Interviewer: The binder covers a strand edge and the neighbouring helices and loops of nucleoside 2-deoxyribosyltransferase from the Pseudomonas syringae group.

The target is: MTLGRTPHETAQQIYSMNVAMIHRCAAVLVNLNVFRGLEPDSGSAFEVGMAVALNKPVWAYFEPVTSLRELVSHDEHGFDRDGFMVEDFDLPRNLMLACSWAGTSSTVELGAEALARYLNGLKVMPGE

The starting minibinder, our first parent sequence, is: MRRLYSRSGAIRLRDPSSAEELRAEIREAMRRLGSVSSDEPIMAILPVELEGWRIEFHIEYYPETNEVFINGYAERLD

Modelled complex:
């Protein structure tokens, strides 16, 4: 339907295409740099969750690779400027993301190389 | 989101220079995106082949904030 498509229908098409892409792929390489504030992109976080649920490796890229306590300004009690506790798990991103990825790289190009090597290592491992 | 640029064929990257080659291709895609006057996000799709994998990069440009956002999706070539 190329004529008369509403903005909502366009969004649904984009959503469906992205979901189909995740179903077809073997793995995702996801940008988890801070985007529009202090958090990674929410759409990317959704895709991480979906890939993990489908048992597909997630490779993340972001910089700097520092803990959330080093990345996010907070007071002496660990609260940010809005009064929310900054996670203190020695993880560079929200625990749901950081506990789910297969590995990380600092840039997208290094991530591509690392992901390809990771996936090829899985093909060589026992039970491949 | 509007698709502005998409390569018709995948770029074969060679190990060990693949990161440098990929960086160059991404810079070119970004240059094309940045030369377009748009008040809506625009996207380039850049498929590459690397070490037996096809990785399709979705490169998004957000003109209001001058931000570039890239995710990739890997499929086995065979």
């Amino acid at each position: 339907m190329t004529l008369g498509r509403t903005p909502h229908e366009t969004a649904q098409q984009i959503y469906s295409m992205n979901v189909a892409m995740i179903h077809r792929c073997a793995a995702v390489l996801v940008n988890l740099n801070v985007f529009r504030g202090l958090e990674p992109d929410s759409g990317s976080a959704f895709e991480v969750g979906m890939a993990v649920a489908l048992n597909k490796p997630v490779w993340a890229y972001f910089e700097p690779v520092t803990s959330l306590r080093e990345l996010v300004s907070h007071d002496e009690h660990g609260f940010d400027r809005d009064g929310f506790m900054v996670e203190d798990f020695d993880l560079p991103r929200n625990l749901m993301l950081a506990c789910s990825w297969a590995g990380t790289s600092s840039t997208v190009e290094l991530g591509a190389e690392a992901l390809a090597r990771y996936l090829n290592g899985l093909k060589v491992m026992p039970g491949e | 989101m509007r698709r502005l640029y998409s390569r018709s064929g995948a770029i074969r990257l060679r190990d060990p220079s693949s990161a440098e080659e990929l960086r160059a291709e991404i810079r070119e895609a970004m240059r094309r995106l940045g030369s377009v006057s748009s008040d809506e996000p625009i996207m380039a799709i850049l498929p590459v082949e690397l070490e037996g994998w096809r990785i399709e990069f979705h490169i998004e440009y957000y003109p209001e904030t001058n931000e570039v956002f890239i995710n990739g999706y890997a499929e086995r070539l065979d």

How do they meet?

Designer: The binder's third strand pairs with the target strand at A27 and L29, while its first helix and other strands cover the target helix running from V108 to N120. All structures and outcomes here are predictions, with no measured affinities behind them.

Interviewer: Is the candidate with binder mutations S18R and E51T a poorer binder than the parent sequence?

Designer: Yes, it is predicted to be poorer. In the binder's helix, S18 hydrogen-bonds to target E113, whereas arginine hardly reaches it despite the favourable charge. Loop residue 51 keeps its backbone hydrogen bond to target N120, and binder F57 loses target L29.

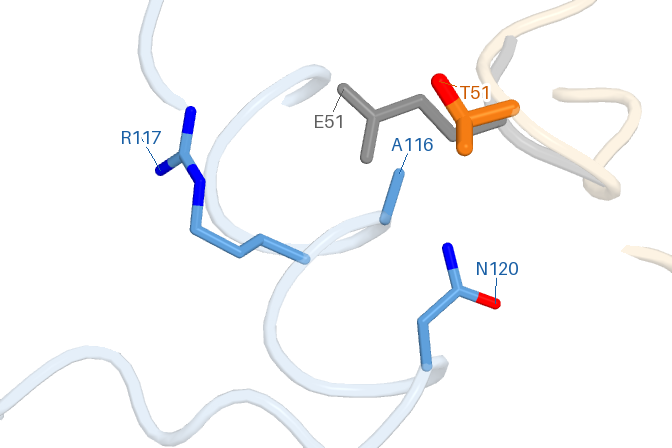
E51T near target A116, R117 and N120, with the old side chain gray, the new one orange and target residues blue. Throughout, dashed lines are the polar contacts of just the one model drawn; a bond that most other predictions lack is treated as absent in the text.

Interviewer: Does binding rise after L50M and E56W?

Designer: No, predicted binding stays flat. Methionine in the first strand keeps target A112 and E113 but gives up A116. Tryptophan in the second strand settles against target M21, while binder F57 loses target L29. Gains and losses may cancel.

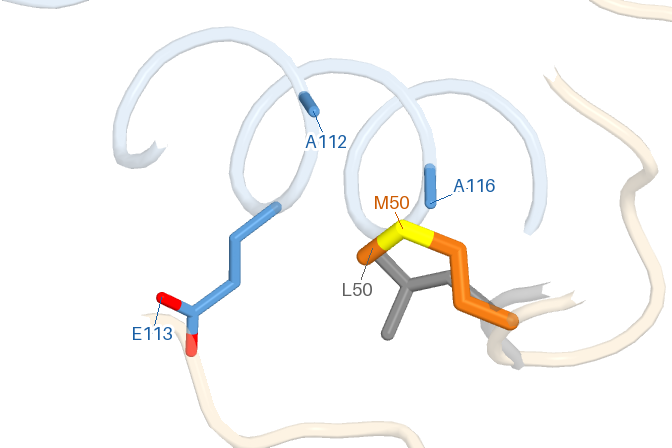
L50M with target A112, E113 and A116.

Interviewer: My colleague thinks L50M with E51L binds more poorly. Is that true?

Designer: No, it is predicted to bind more strongly, and it becomes the parent sequence. Leucine 51 keeps the backbone bond to target N120 and adds packing against A116 and R117, covering the alanine that M50 leaves. Binder A19 also gains target L110. Since L50M brought no gain alongside E56W, leucine is the likelier contributor, though it is not isolated.

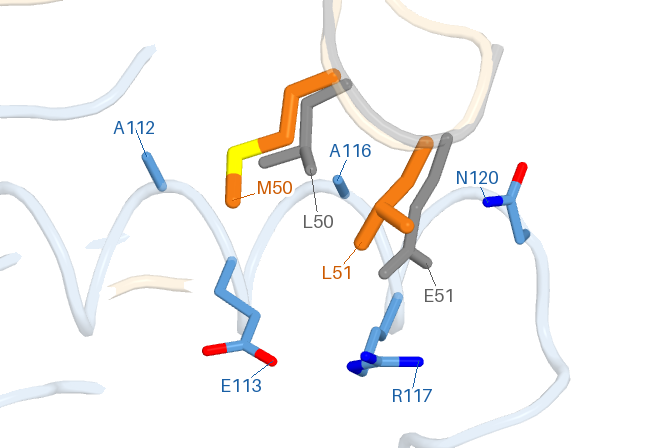
E51L and L50M with target A112, E113, A116, R117 and N120.

Interviewer: Do Y62L and Y73L strengthen or weaken binding?

Designer: They are predicted to weaken it greatly. Y62, in the second strand, rests against target F35 and R36, which leucine only grazes. In the third strand, leucine 73 gains target I22 but loses V28 and the tyrosine's hydrogen bond to E47. Both sites may need a ring's reach.

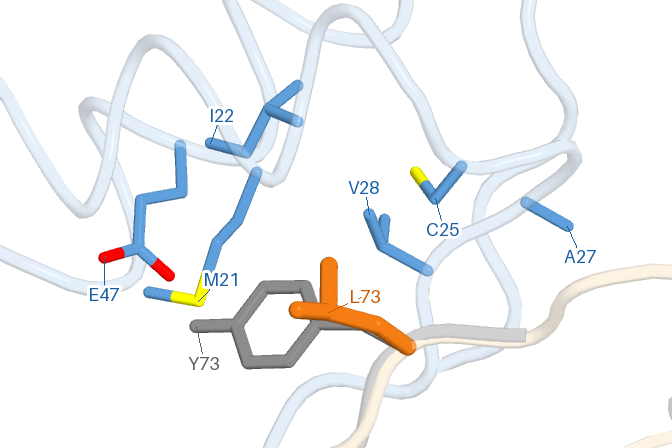
Y73L with target M21, I22, C25, V28 and E47.

Interviewer: Is the R3N, L22V candidate a poorer binder?

Designer: Yes, poorer in the prediction. Loop residue 3 is marginal to the interface either way, and valine 22 in the helix still meets target E109, as leucine does. The contacts offer no clear explanation.

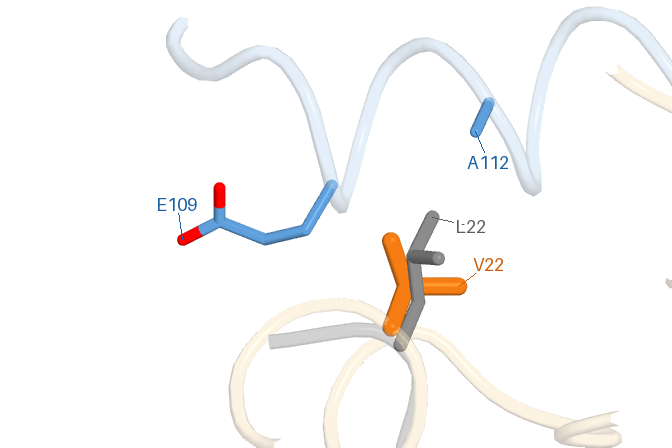
L22V with target E109 and A112.

Interviewer: Does binding rise with A19T and F69L?

Designer: No, computed binding holds level. Threonine keeps the helix against target E109, L110 and E113, without the backbone bond to E113. In the third strand, leucine 69 retains target N31 and D41 but loses F35, which binder E67 picks up, perhaps in compensation.

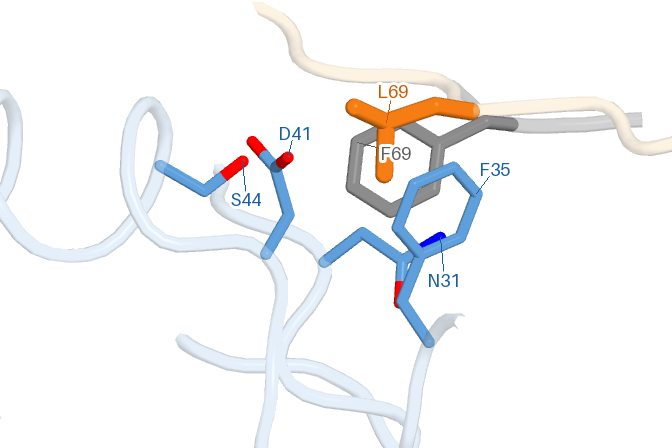
F69L with target N31, F35 and D41.

Interviewer: My colleague expects F69M with G72I to bind more poorly. Your opinion?

Designer: The prediction agrees: far more poorly, with no reliable placement of the binder. In the parent sequence, G72 pairs its backbone with target L29. A branched side chain could obstruct that close approach, but methionine's part at 69 cannot be separated out.

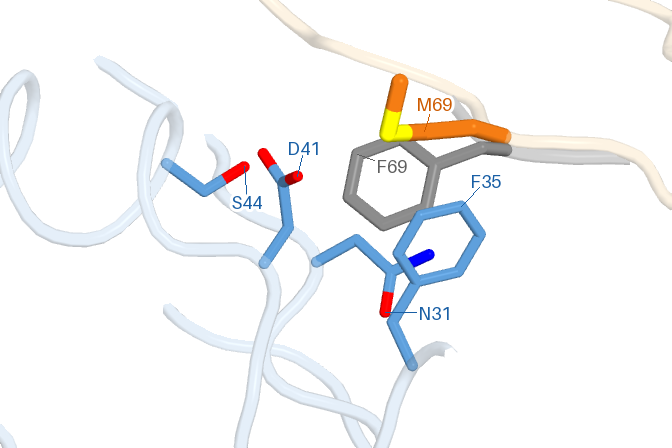
F69M, with the variant laid onto the earlier pose, near target N31, F35 and D41.

Interviewer: Do R23E and L51R strengthen or weaken binding?

Designer: Neither; predicted binding stays about the same. Reversing the charge at helix position 23 turns a salt bridge with target E109 into a like-charge encounter. Arginine 51 keeps leucine's contacts and forms a salt bridge with target E113, although it sits near the positive R117. These effects may offset each other.

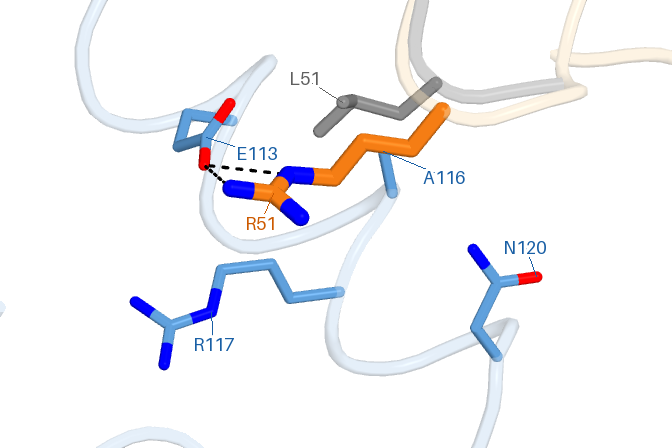
L51R with target E113, A116, R117 and N120.

Interviewer: Does F57Y with A74W make a poorer binder?

Designer: Yes, a much poorer one by prediction. Tryptophan keeps the third strand's backbone pairing and reaches target A27, L29, A112, L115 and L119. Yet tyrosine 57, in the second strand, loses phenylalanine's close fit against target V108 and A112, and binder I55 loses A112 too. The bulky indole may crowd out its neighbours, or the new hydroxyl may suit this nonpolar patch badly.

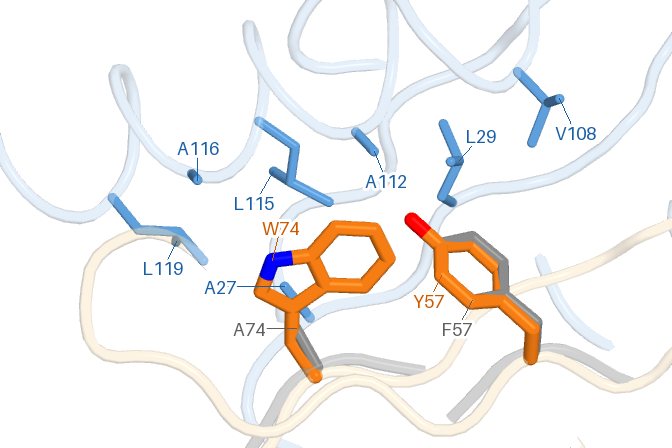
A74W and F57Y with target A27, L29, V108, A112, L115 and L119.

Interviewer: Does binding rise after R23K and N71D?

Designer: No, predicted binding falls. Lysine still lies against target E109, without the salt bridge. In the third strand, aspartate 71 keeps asparagine's bond to the backbone of target N31, but loses V30 and the hydrogen bond to S44. It also puts a negative charge beside target E47, which probably favours a neutral amide here.

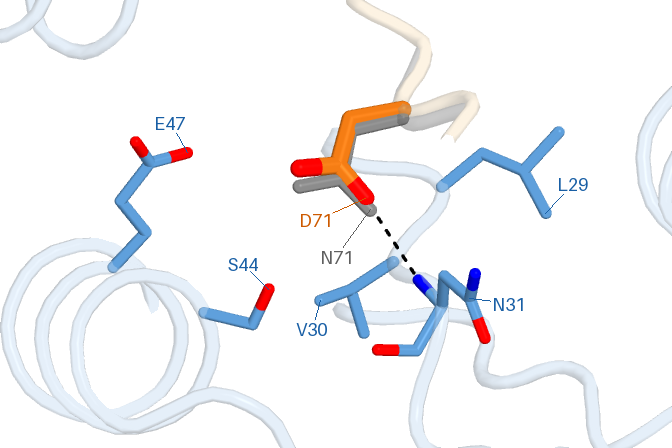
N71D with target V30, N31, S44 and E47.

Interviewer: Is my colleague right that A19L with I26V binds more poorly?

Designer: Yes, according to the prediction. Leucine 19 keeps target E109 but loses L110 and E113, including alanine's backbone bond. Position 26, in the same helix, only skims the target either way. The helix may sit less well, though either mutation could be responsible.

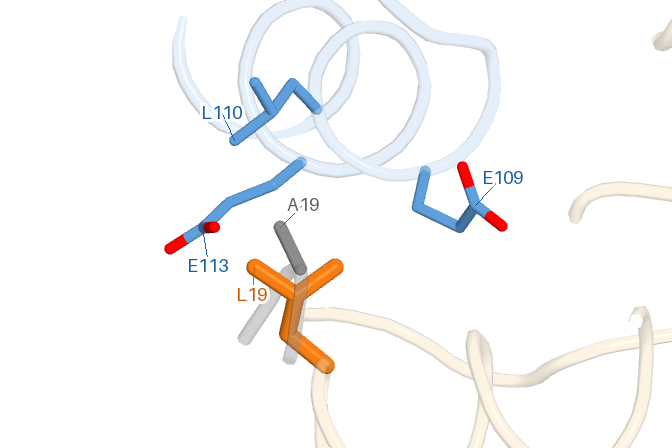
A19L with target E109, L110 and E113.

Interviewer: Which way do M50I and Y73L move binding?

Designer: They are predicted to weaken it. Isoleucine 50 makes only glancing contact with target A112 and E113, where methionine fits closely. Leucine 73 keeps target M21, C25 and V28, but again cannot hydrogen-bond to E47, a loss shared by both Y73L candidates.

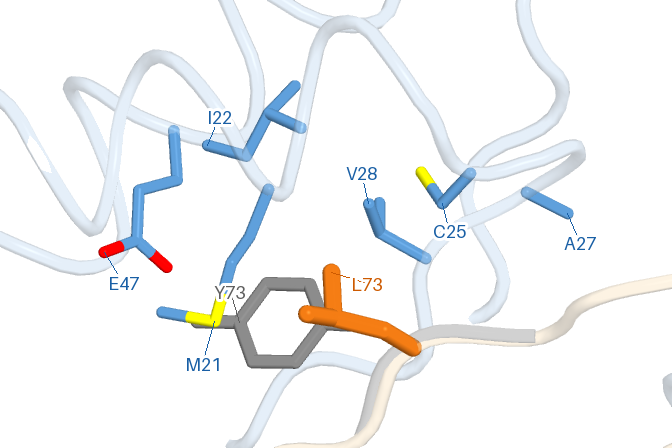
Y73L with target M21, C25, V28 and E47.

Interviewer: Is the L22I, E56K candidate a poorer binder?

Designer: Yes, it is modelled as poorer. Isoleucine still meets target E109 and lysine gains M21, while binder E75 slips off target C25. That explains little. Isoleucine and valine both branch at the beta carbon and suit helices less than leucine does, which might matter at 22.

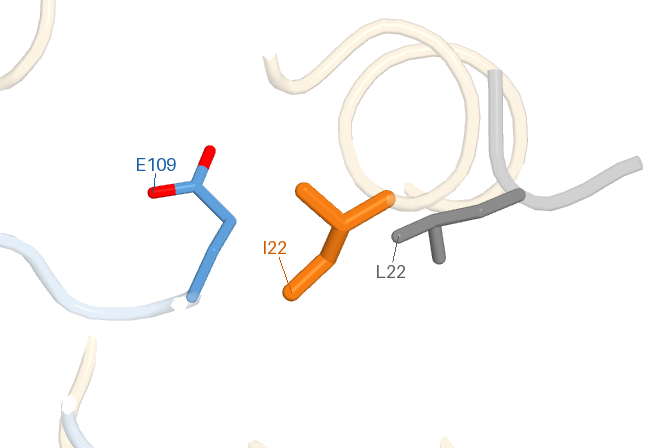
L22I with target E109, the old binder laid onto the new pose.

Interviewer: Does binding rise after L51I and Y62T?

Designer: No, predicted binding falls sharply. The binder shifts, and neither new residue holds a lasting target contact. Position 51 loses target A116, R117 and N120, and position 62 loses F35 and R36. With the whole pose altered, I cannot tell which mutation starts the movement.

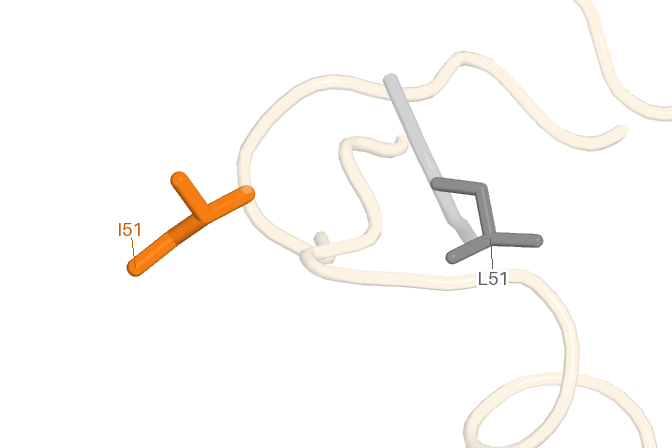
L51I, with the old binder laid onto the new pose and no target residue close enough to draw.

Interviewer: My colleague suspects L51T with E75D binds more poorly. Do you agree?

Designer: Yes, that is the prediction. Threonine keeps the backbone bond to target N120 but seems too short to cover A116 and R117. At the end of the third strand, aspartate only brushes target C25, which glutamate rests against, while binder A74 gains target A27.

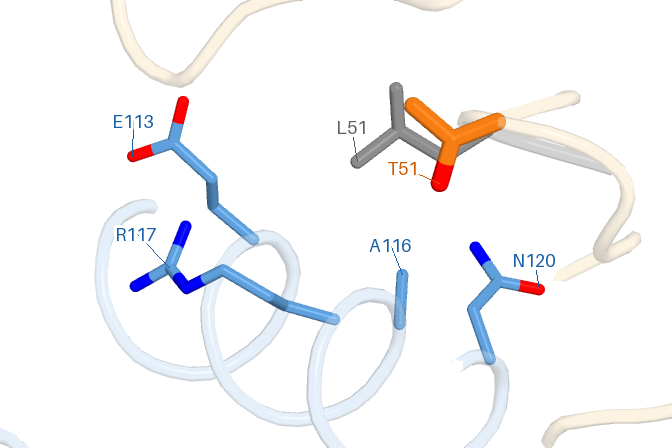
L51T with target E113, A116, R117 and N120.

Interviewer: Do A19T and F57V strengthen or weaken binding?

Designer: They are predicted to weaken it greatly. Threonine loses target L110 and the backbone bond to E113, and valine loses phenylalanine's hold on target V108 and A112. Because A19T was tolerated alongside F69L, suspicion falls on the gap left by the missing ring at 57.

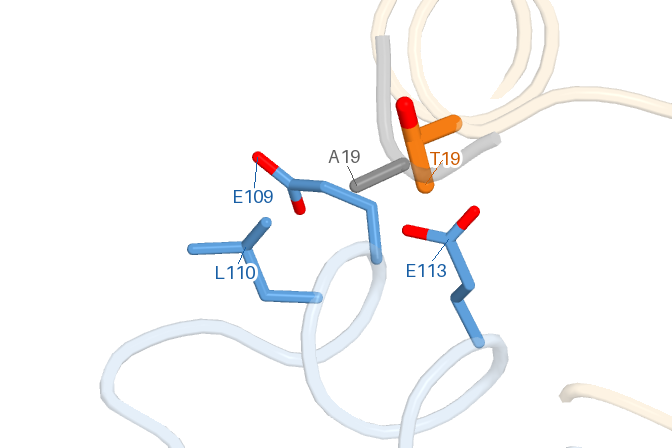
A19T with target E109, L110 and E113.

Interviewer: Is the S18A, E75D candidate a poorer binder?

Designer: No, it is predicted to be better, and it becomes the parent sequence. Alanine gives up serine's by now faint contact with target E113, and aspartate again loosens from C25. Binder L51 gains target E113 and binder A74 gains target A27, though binder A19 and W53 lose some contact. Alanine's liking for helices might help, but the contacts do not settle the cause.

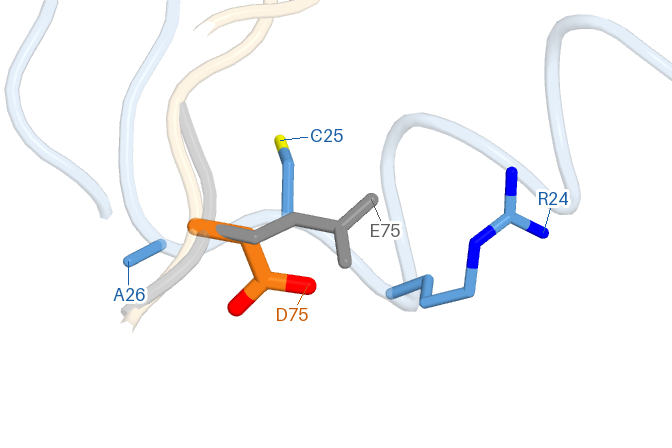
E75D with target R24, C25 and A26.

Interviewer: Does binding rise with A19L and D75E?

Designer: No, it is predicted to stay flat. Leucine trades target E113 for L110, and glutamate regains C25. Meanwhile, binder Y62 loses target F35 and binder A74 loses target A27. This suggests that neither alanine at 19 nor aspartate at 75 is indispensable.

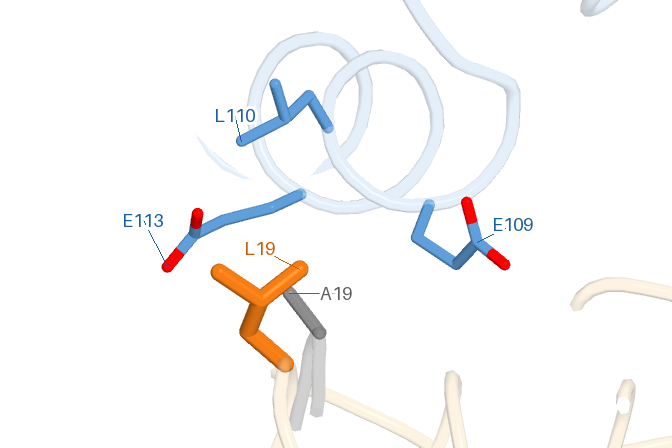
A19L with target E109, L110 and E113.

Interviewer: My colleague thinks L51A with Y73F binds more poorly. Is that so?

Designer: Yes, far more poorly in the prediction. Alanine keeps the backbone bond to target N120 but leaves E113, A116 and R117. Phenylalanine preserves tyrosine's packing against target M21, C25 and V28, yet lacks the hydroxyl for E47. Both losses plausibly contribute.

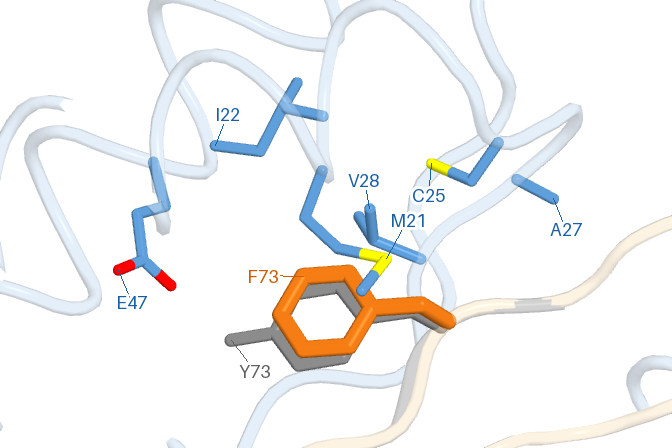
Y73F with target M21, C25, V28 and E47.

Interviewer: Which design comes out best overall?

Designer: The one carrying S18A, L50M, E51L and E75D. It has a confidently modelled interface and is predicted to bind far better than the start.

Its sequence is: MRRLYSRSGAIRLRDPSAAEELRAEIREAMRRLGSVSSDEPIMAILPVEMLGWRIEFHIEYYPETNEVFINGYADRLD

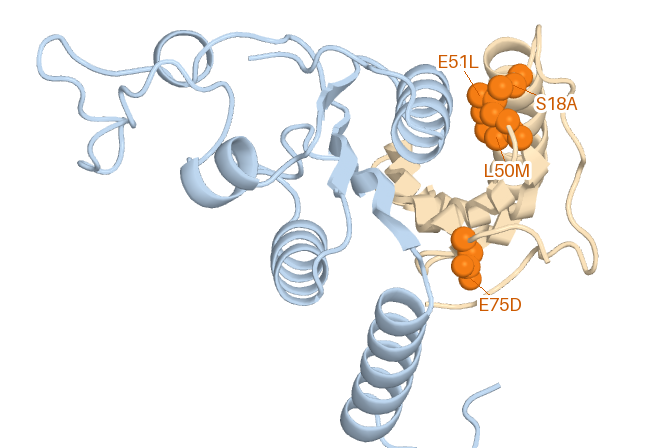
The final complex, with the target pale blue, the binder pale orange and side chains that differ from the start as orange spheres.

Interviewer: What does this target want from a binder?

Designer: The predictions favour a third strand that pairs closely with the target's edge, with small residues at binder positions 72 and 74. Along it, neutral N71 bonds to target N31 and S44, and Y73 supplies both a ring for target M21 and V28 and a hydroxyl for E47. Binder Y62 and F69 cover the loop around target F35, though leucine appears acceptable at 69.

Over the target helix, they favour phenylalanine at binder position 57 against target V108 and A112, and methionine or leucine at 50. Position 51 suits a side chain that reaches target A116 and R117, such as leucine or perhaps arginine. Binder W53, never varied, meets target L119 and N120.

Since the mutations come in pairs, individual causes remain inferences. Still, the predictions argue against bulk at 72 or 74, negative charge at 71, replacing F57 or the tyrosines at 62 and 73, short side chains at 51, and beta-branched ones at 22, 50 or 51.